User: What surface does this 90-residue minibinder cover on its target, a phosphoribosyltransferase domain-containing protein from Rathayibacter?

Target: MSDPHDLRRRLVRAHGDSRDRTDGYASADVTGWWRDPGLLAALGPGLSALFADEEVTVVLGPQTRGTPLAALVALHRGAGLVEARKASAPVEDGVDWWESALPRDYRDDPIHFRVRRAVLAPGDRVLLVDDWIETGTQAAACRRLVALAGAEWVGAAVVVDGLEDDARRSDLRVRSLLRDAEL

Starting binder: MKYKSKDGEVEVDIDENNIVTLKVKFDGEKPKTVKLKGDLEKIEKLVKEGELVEPIRAEDFTIAYVYEDDKLQAYIVPENGGQSKVVALR

In silico complex, binder last:
């Protein structure tokens, strides 16, 4: 797994195999990436390399599918791991948490991401890690958590970048192993 | 220049030197006034370049800045619970 092009090809193949078996629900099903021990071993180093030029003290993983990838990257970098927890309602005792709501459409209640205030501090340099980014709203909500903590946002390392908006990609500093069109 | 957030809960006053004052209303509390340190142009430039701008830590709330939707945003979180608020700064 030392060749970045080999990692990308194997991810594409594993995703295709999963889609063939799941009747169209597979766009979000990345279990083939985790199940293959060679791919799993390569994902941490591969995602970490996207930001090799940056110091990182904390890797932030949005719940739930970002957390395993964030752990792999944090282990590889010697950084701490923080999970952005997801909830359908605001936190009841807000003094322990930073919380950020996702933007909502006209009809839907917001989804909230939160981190315990004690796990991020000024001086932290935070890298978000996730499997897939589509609208960027989850990443933006996580960046608000980092800003509230007074920590520095390094960027977002994702396996697949599906953003249609180049300005949002630039603003969030998204780097990826693959673009959506490659799948 | 003086305006309110879409929900009316934050009043924004930007003076001739681009210094921003916010007046924030939380449920069940008196409105609170906070003057941002530094002018709007400096804050926006730092945030767009990805440089850290320290959040404002008031007794009742914390304010952080993010650049979203082509605008500098103030994101305001109450310390004792309640709904966070957002307002674009111009």
């Amino acid at each position: 797994m030392s060749d970045p092009h080999d990692l990308r090809r194997r991810l594409v193949r594993a995703h295709g195999d999963s889609r063939d078996r799941t009747d169209g629900y597979a766009s979000a099903d990345v279990t083939g990436w985790w199940r293959d021990p060679g791919l799993l071993a390569a994902l941490g180093p591969g995602l970490s390399a996207l930001f090799a030029d940056e110091e990182v003290t904390v890797v932030l993983g949005p719940q739930t599918r970002g957390t395993p990838l964030a752990a792999l990257v944090a282990l590889h970098r010697g950084a701490g791991l923080v999970e952005a927890r997801k909830a359908s309602a605001p936190v009841e005792d807000g003094v322990d948490w930073w919380e950020s709501a996702l933007p909502r459409d006209y009809r839907d209640d917001p989804i909230h991401f939160r981190v315990r205030r004690a796990v991020l501090a000024p001086g932290d340099r935070v890298l978000l890690v996730d499997d897939w980014i589509e609208t960027g709203t989850q990443a933006a909500a996580c960046r608000r958590l980092v800003a509230l903590a007074g920590a520095e946002w390094v960027g977002a390392a994702v396996v697949v970048d599906g953003l249609e908006d180049d300005a949002r990609r630039s603003d969030l500093r998204v780097r990826s192993l693959l673009r959506d069109a490659e799948l | 220049m003086k305006y309110k957030s879409k929900d009316g809960e934050v009043e924004v006053d930007i003076d001739e030197n681009n210094i921003v004052t916010l007046k924030v209303k939380f449920d069940g509390e008196k409105p609170k006034t906070v003057k941002l340190k530094g002018d709007l142009e400096k804050i926006e430039k730092l945030v767009k370049e990805g440089e850290l701008v320290e959040p404002i830590r008031a007794e009742d709330f914390t304010i952080a800045y993010v650049y979203e939707d082509d605008k500098l945003q103030a994101y305001i979180v109450p310390e004792n619970g309640g709904q966070s608020k957002v307002v674009a700064l111009r």

Expert: It covers a nonpolar patch formed by the target's Trp98, Ala147, Leu148 and Gly150, bordered by Arg117 and Arg144. Every structure and outcome here is predicted by computation, and none is measured.

User: How does a step combining G50N, R57K and E68S fare?

Expert: It scores far below the start, which remains the current lead. In the start, the binder's loop residue Gly50 grazes target Glu152 and Arg173, its Arg57 hydrogen-bonds to the backbone of target Leu148 and Ala149, and its strand residue Glu68 forms a salt bridge with target Arg144. The variant cannot be placed reliably, and no substitution can be singled out.

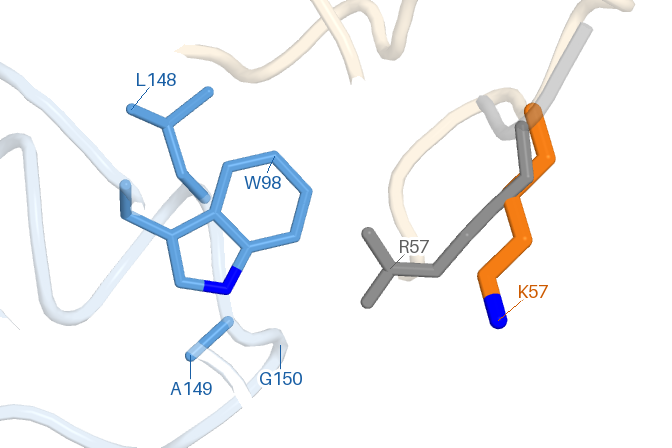
R57K overlaid on the earlier pose, with the old side chain gray, the new one orange, and target Trp98, Leu148, Ala149 and Gly150 blue. Each close-up shows one of several predicted models, with close polar atoms joined by dashes; a bond that most other predictions lack is treated as absent in the text.

User: What about V86Y?

Expert: Computed binding goes up, and this becomes the current lead. Valine, on the binder's seventh strand, has no consistent partner, while tyrosine rests against target Arg104, probably thanks to its longer reach and flat ring. Binder Arg57 also gains contact with target Trp98.

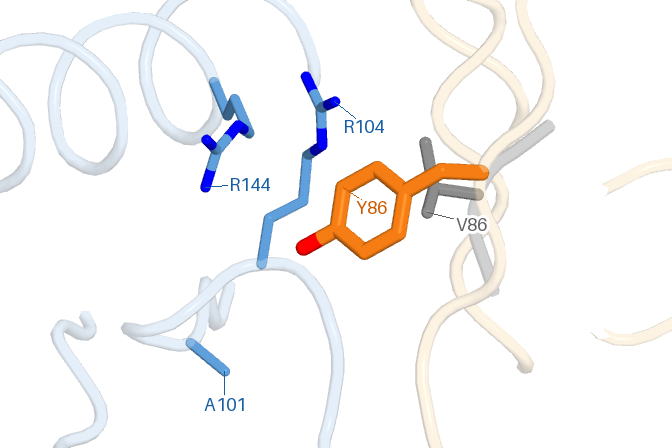
V86Y beside target Ala101, Arg104 and Arg144.

User: And E68D?

Expert: It is predicted to weaken binding greatly. The current lead's Glu68 pairs with target Arg104 and Arg144, but with aspartate no dependable pose emerges. The charge is unchanged, so the shorter reach is the likely problem.

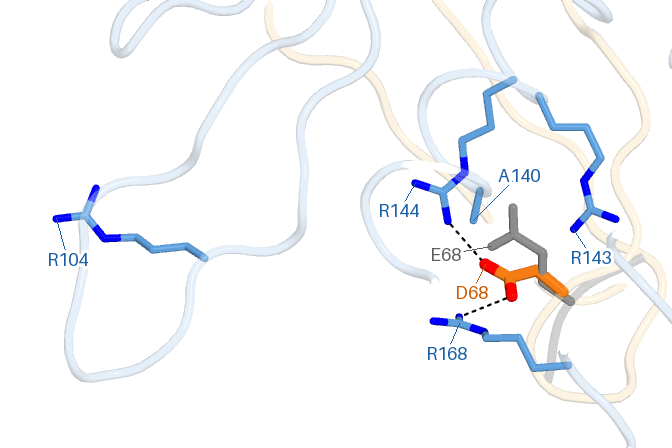
E68D among target Arg104, Ala140, Arg143, Arg144 and Arg168.

User: What does A64S do?

Expert: It comes out far behind in the prediction. Ala64, on the binder's fifth strand, nestles against the target's helical Ala147 and Leu148, and the serine variant's placement is uncertain. A hydroxyl there may give up water without finding a hydrogen-bond partner.

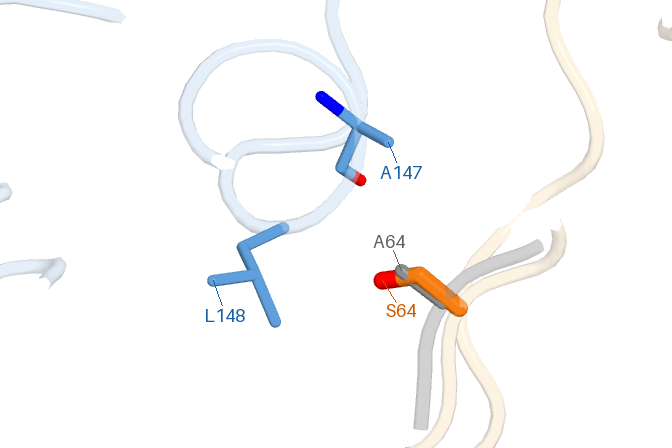
A64S overlaid on the earlier pose, with target Ala147 and Leu148.

User: How does Y86E compare?

Expert: It scores below the current lead, so tyrosine stays. The ring's contact with target Arg104 disappears, and glutamate only brushes target Arg144, although binder Tyr75 gains a hydrogen bond to the backbone of target Ala101. A complementary charge alone seems not to replace the ring.

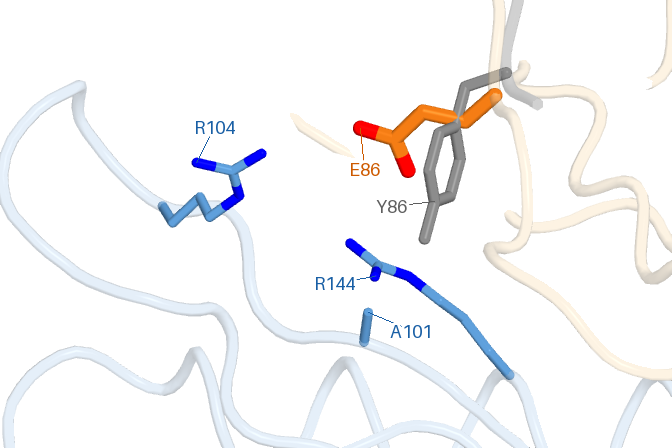
Y86E near target Ala101, Arg104 and Arg144.

User: What happens with S84M?

Expert: Computed binding goes down sharply. Serine in this binder loop skims target Glu99, and methionine adds only a faint touch on target Ser100. Meanwhile binder Tyr75 loses contact with target Leu148, suggesting that the added bulk disturbs nearby packing.

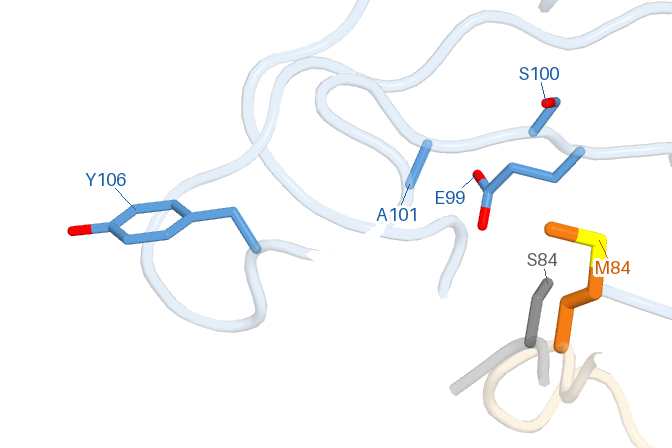
S84M with target Glu99, Ser100, Ala101 and Tyr106.

User: And L52A?

Expert: This step comes out far ahead in the prediction and becomes the current lead. Leucine in this binder loop lies against target Gly150 and Glu152, whereas alanine meets Ala151 and Glu152. Binder Gly50 gains a backbone-to-backbone hydrogen bond with target Trp153, and binder Tyr86 hydrogen-bonds to target Arg144. The smaller side chain plausibly lets the loops settle closer.

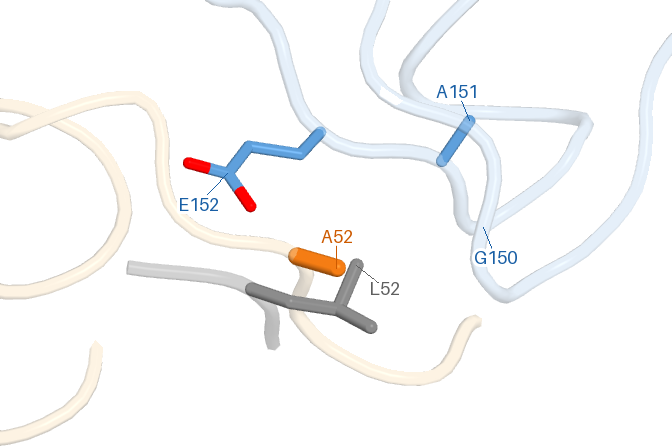
L52A beside target Gly150, Ala151 and Glu152.

User: What about T62F, D70L and Q83N together?

Expert: They score far below the current lead. Beforehand, the binder's strand residue Thr62 touches target Trp98 and Leu148, its Asp70 sits near the like-charged target Asp171, and its Gln83 has no lasting contact. The variant has no trustworthy pose. Phenylalanine might crowd the patch, but its effect is not isolated.

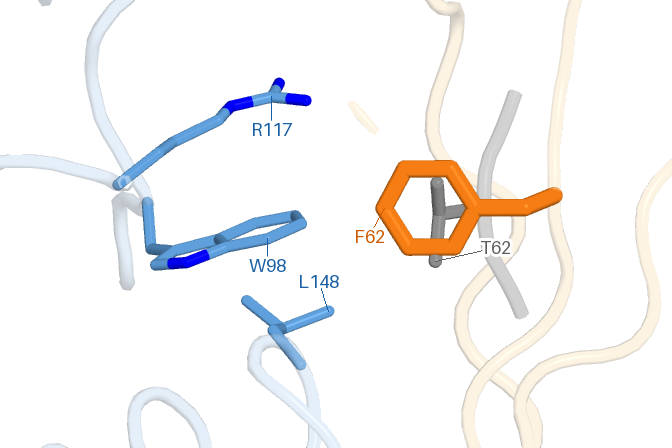
T62F with target Trp98, Arg117 and Leu148.

User: And E68K, Q73D and E79K?

Expert: The combination is predicted to weaken binding severely. It reverses the charges of binder Glu68 and Glu79, which pair with target Arg144 and Arg117 respectively, while binder Gln73 has no regular partner to lose. Lysines facing arginines would plausibly be repelled, though the variant's position is too uncertain to show this.

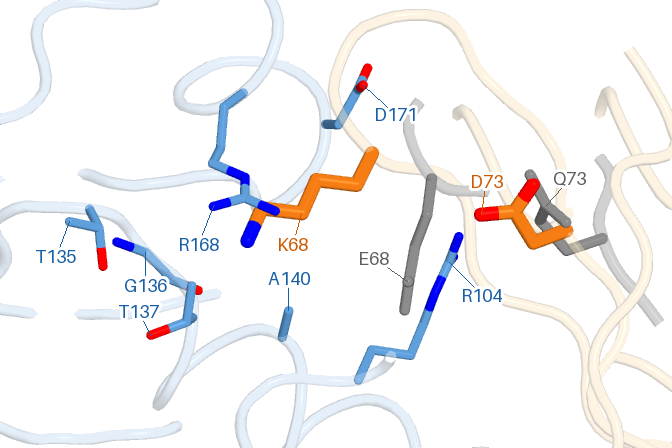
E68K and Q73D overlaid on the earlier pose, with target residues including Arg104, Ala140, Arg168 and Asp171.

User: How does Y86Q do?

Expert: It scores about level with the current lead, which keeps tyrosine. Tyrosine both leans on target Arg144 and hydrogen-bonds to it. Glutamine preserves the bond, and binder Tyr75 picks up target Ser100. With Ala52 in place, a hydrogen-bonding side chain may be enough here.

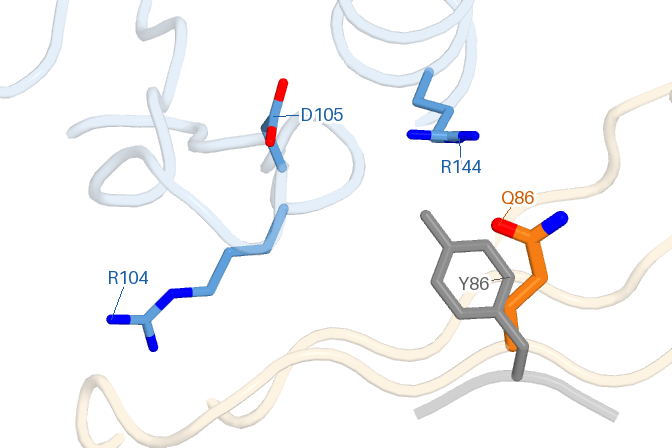
Y86Q near target Arg104, Asp105 and Arg144.

User: What does E68Y give?

Expert: Computed binding goes down steeply. The salt bridge to target Arg144 is lost. Tyrosine instead contacts target Ala140, Arg168 and Leu172, hydrogen-bonding to Arg168 and the Thr135 backbone. Other gains include a salt bridge from binder Asp69 to target Arg168, yet apparently these cannot make up for the glutamate's pairing.

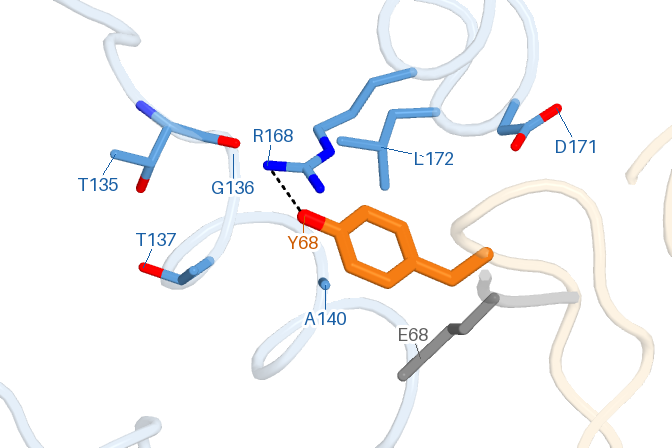
E68Y with target residues including Thr135, Ala140, Arg168 and Leu172.

User: And K37T, T62K and E68D?

Expert: This variant falls far behind in the prediction, with no credible placement. Binder Lys37, in a loop, has no stable target contact. The other substitutions put a charge where binder Thr62 meets target Trp98 and Leu148, and shorten the acid that reaches target Arg144. E68D is very costly alone, so it could suffice.

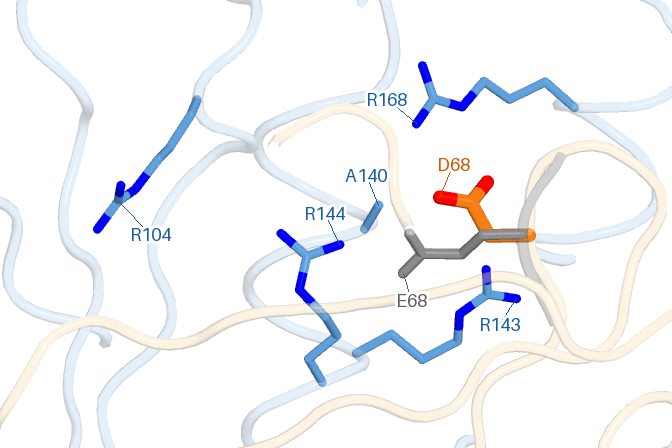
E68D beside target Arg104, Ala140, Arg143, Arg144 and Arg168.

User: What about E68A, V77N and Y86F?

Expert: They score far below the current lead, and the binder adopts a different pose. Its Glu68 and Tyr86 originally engage target Arg144, and its Val77 covers target Leu148. Now alanine meets target Met1, asparagine meets target Asp53 and Arg175, and phenylalanine meets target Pro4, His5 and Arg8. Losing several anchors together probably dislodges it.

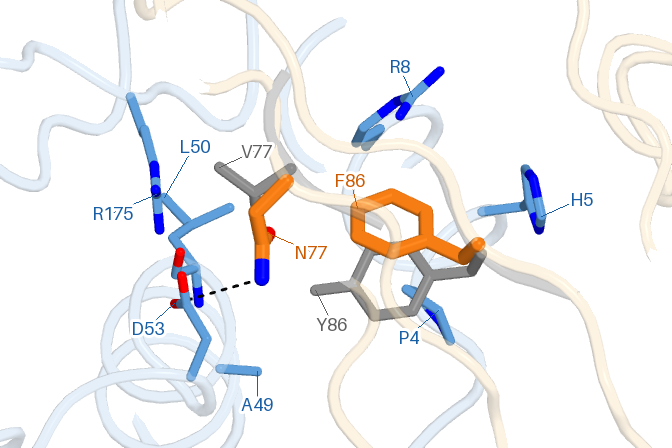
Y86F and V77N with the old binder overlaid on the new pose, near target residues including Pro4, His5, Arg8, Asp53 and Arg175.

User: How does P55V fare?

Expert: It is predicted to weaken binding substantially. Binder Pro55 sits against target Leu148 and Gly150, and valine leaves the pose unresolved. Both are nonpolar, so proline's shape or its stiffening of the loop may be what matters.

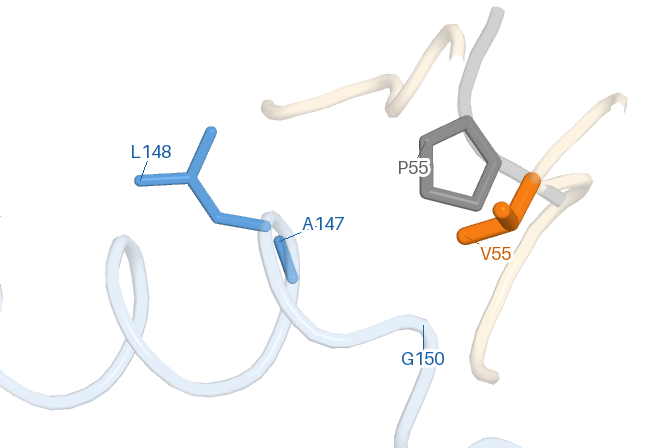
P55V with target Ala147, Leu148 and Gly150.

User: And E51D?

Expert: Computed binding is essentially unchanged, and the current lead stands. Glutamate in this binder loop hardly reaches target Glu152, while aspartate puts its negative charge close to it. Any repulsion appears to cost little.

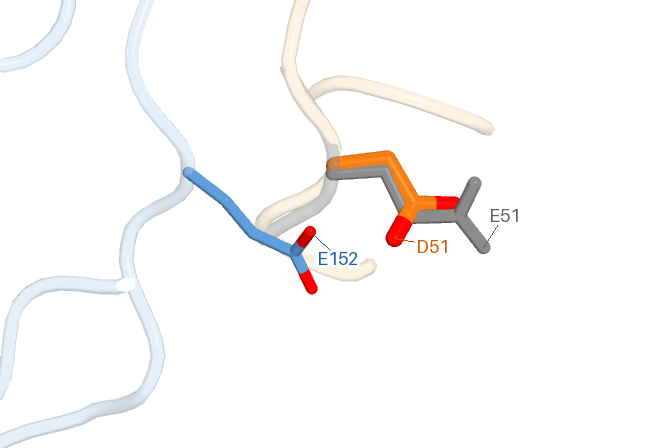
E51D beside target Glu152.

User: What do E49S, D70N and K85V do?

Expert: Together they are predicted to strengthen binding, and all pass into the current lead. Binder position 49, in a helix, stays in marginal contact with target Arg173 and now grazes Trp153, while strand position 85 still has no steady partner. Binder Asn70 removes a negative charge beside target Asp171, a plausible benefit that is not isolated. Elsewhere, binder Gln73 hydrogen-bonds to target Arg104 and binder Gln83 engages target Tyr106, though binder Val66 loses target Arg144.

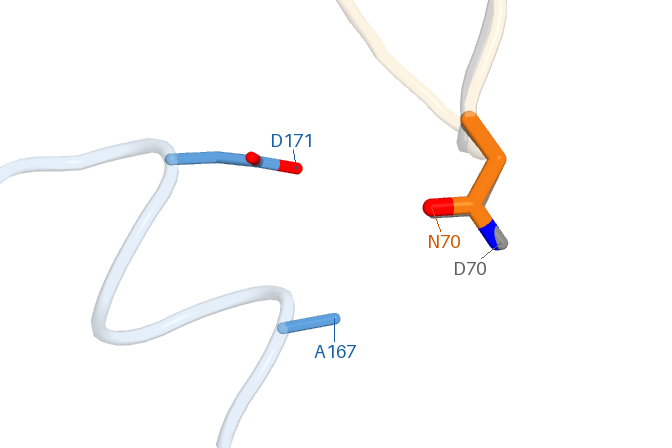
D70N near target Ala167 and Asp171.

User: And Y67R, E68H and Q83Y?

Expert: That step comes out far behind in the prediction. In the current lead, Tyr67 rests on target Asp171, Glu68 pairs with target Arg104 and Arg144, and Gln83 lies against target Tyr106 and hydrogen-bonds to its backbone. The variant has no reliable pose. Losing the glutamate is a likely contributor, but the others may matter too.

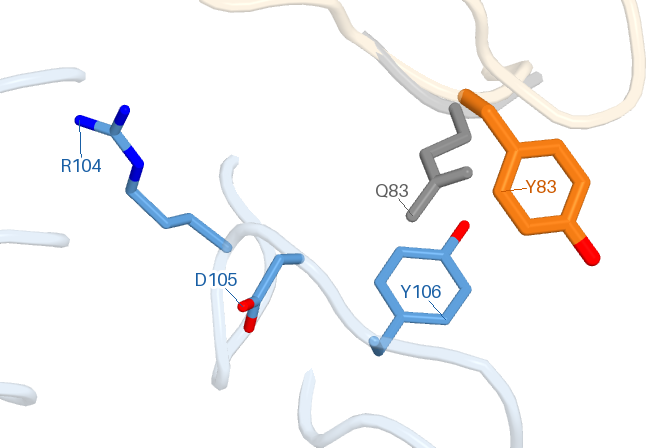
Q83Y overlaid on the earlier pose, with target Arg104, Asp105 and Tyr106.

User: What about T62I?

Expert: It roughly ties with the current lead in the prediction, so threonine stays. Both side chains contact target Trp98 and Leu148, suggesting that threonine's hydroxyl is dispensable. Binder Arg57 loses its contact with target Trp98 and its hydrogen bond to the Leu148 backbone, with no evident net cost.

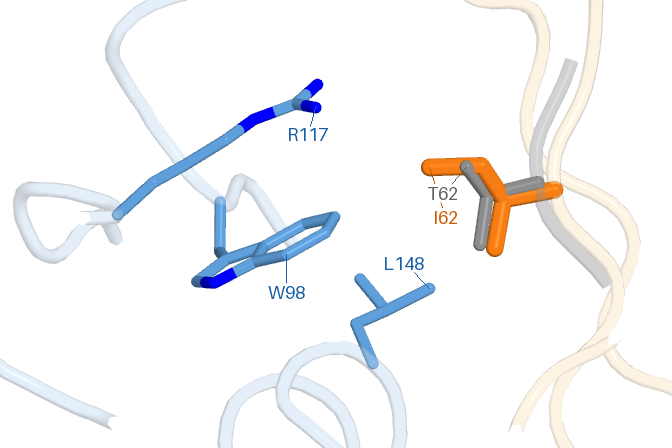
T62I with target Trp98, Arg117 and Leu148.

User: Which design ranks highest overall?

Expert: The one carrying E49S, L52A, D70N, K85V and V86Y, which scores far above the start and has a confidently predicted interface.

Its sequence: MKYKSKDGEVEVDIDENNIVTLKVKFDGEKPKTVKLKGDLEKIEKLVKSGEAVEPIRAEDFTIAYVYEDNKLQAYIVPENGGQSVYVALR

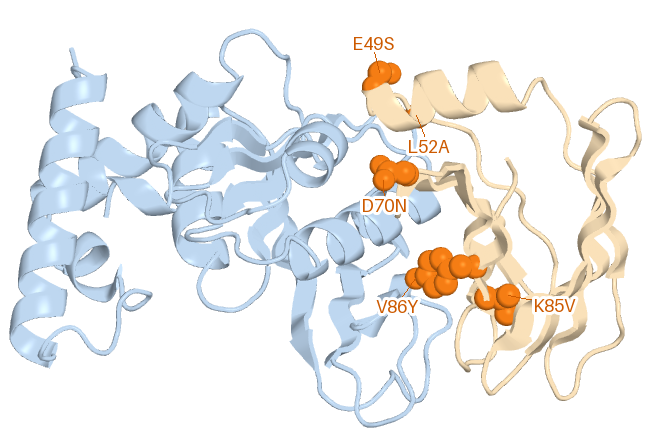
The whole final complex, with the target pale blue, the binder pale orange and side chains that differ from the start as orange spheres.

User: What does this target want from a binder?

Expert: The predictions favor a close nonpolar fit around target Leu148, supplied by binder Pro55, Ala64, Tyr75 and Val77, with threonine or isoleucine at 62. A small residue at binder position 52 is favored, apparently letting binder Gly50 bond to the backbone of target Trp153.

Around that patch, they favor partners for the target's arginines: binder Glu68 for Arg104 and Arg144, and tyrosine or glutamine at 86 for Arg144. Binder Glu79 pairs with target Arg117, and a neutral Asn70 faces target Asp171, though neither position is varied alone.

The predictions argue against shortening or replacing the binder's Glu68, adding a hydroxyl at 64, exchanging Pro55 for valine, or placing methionine at 84 or glutamate at 86.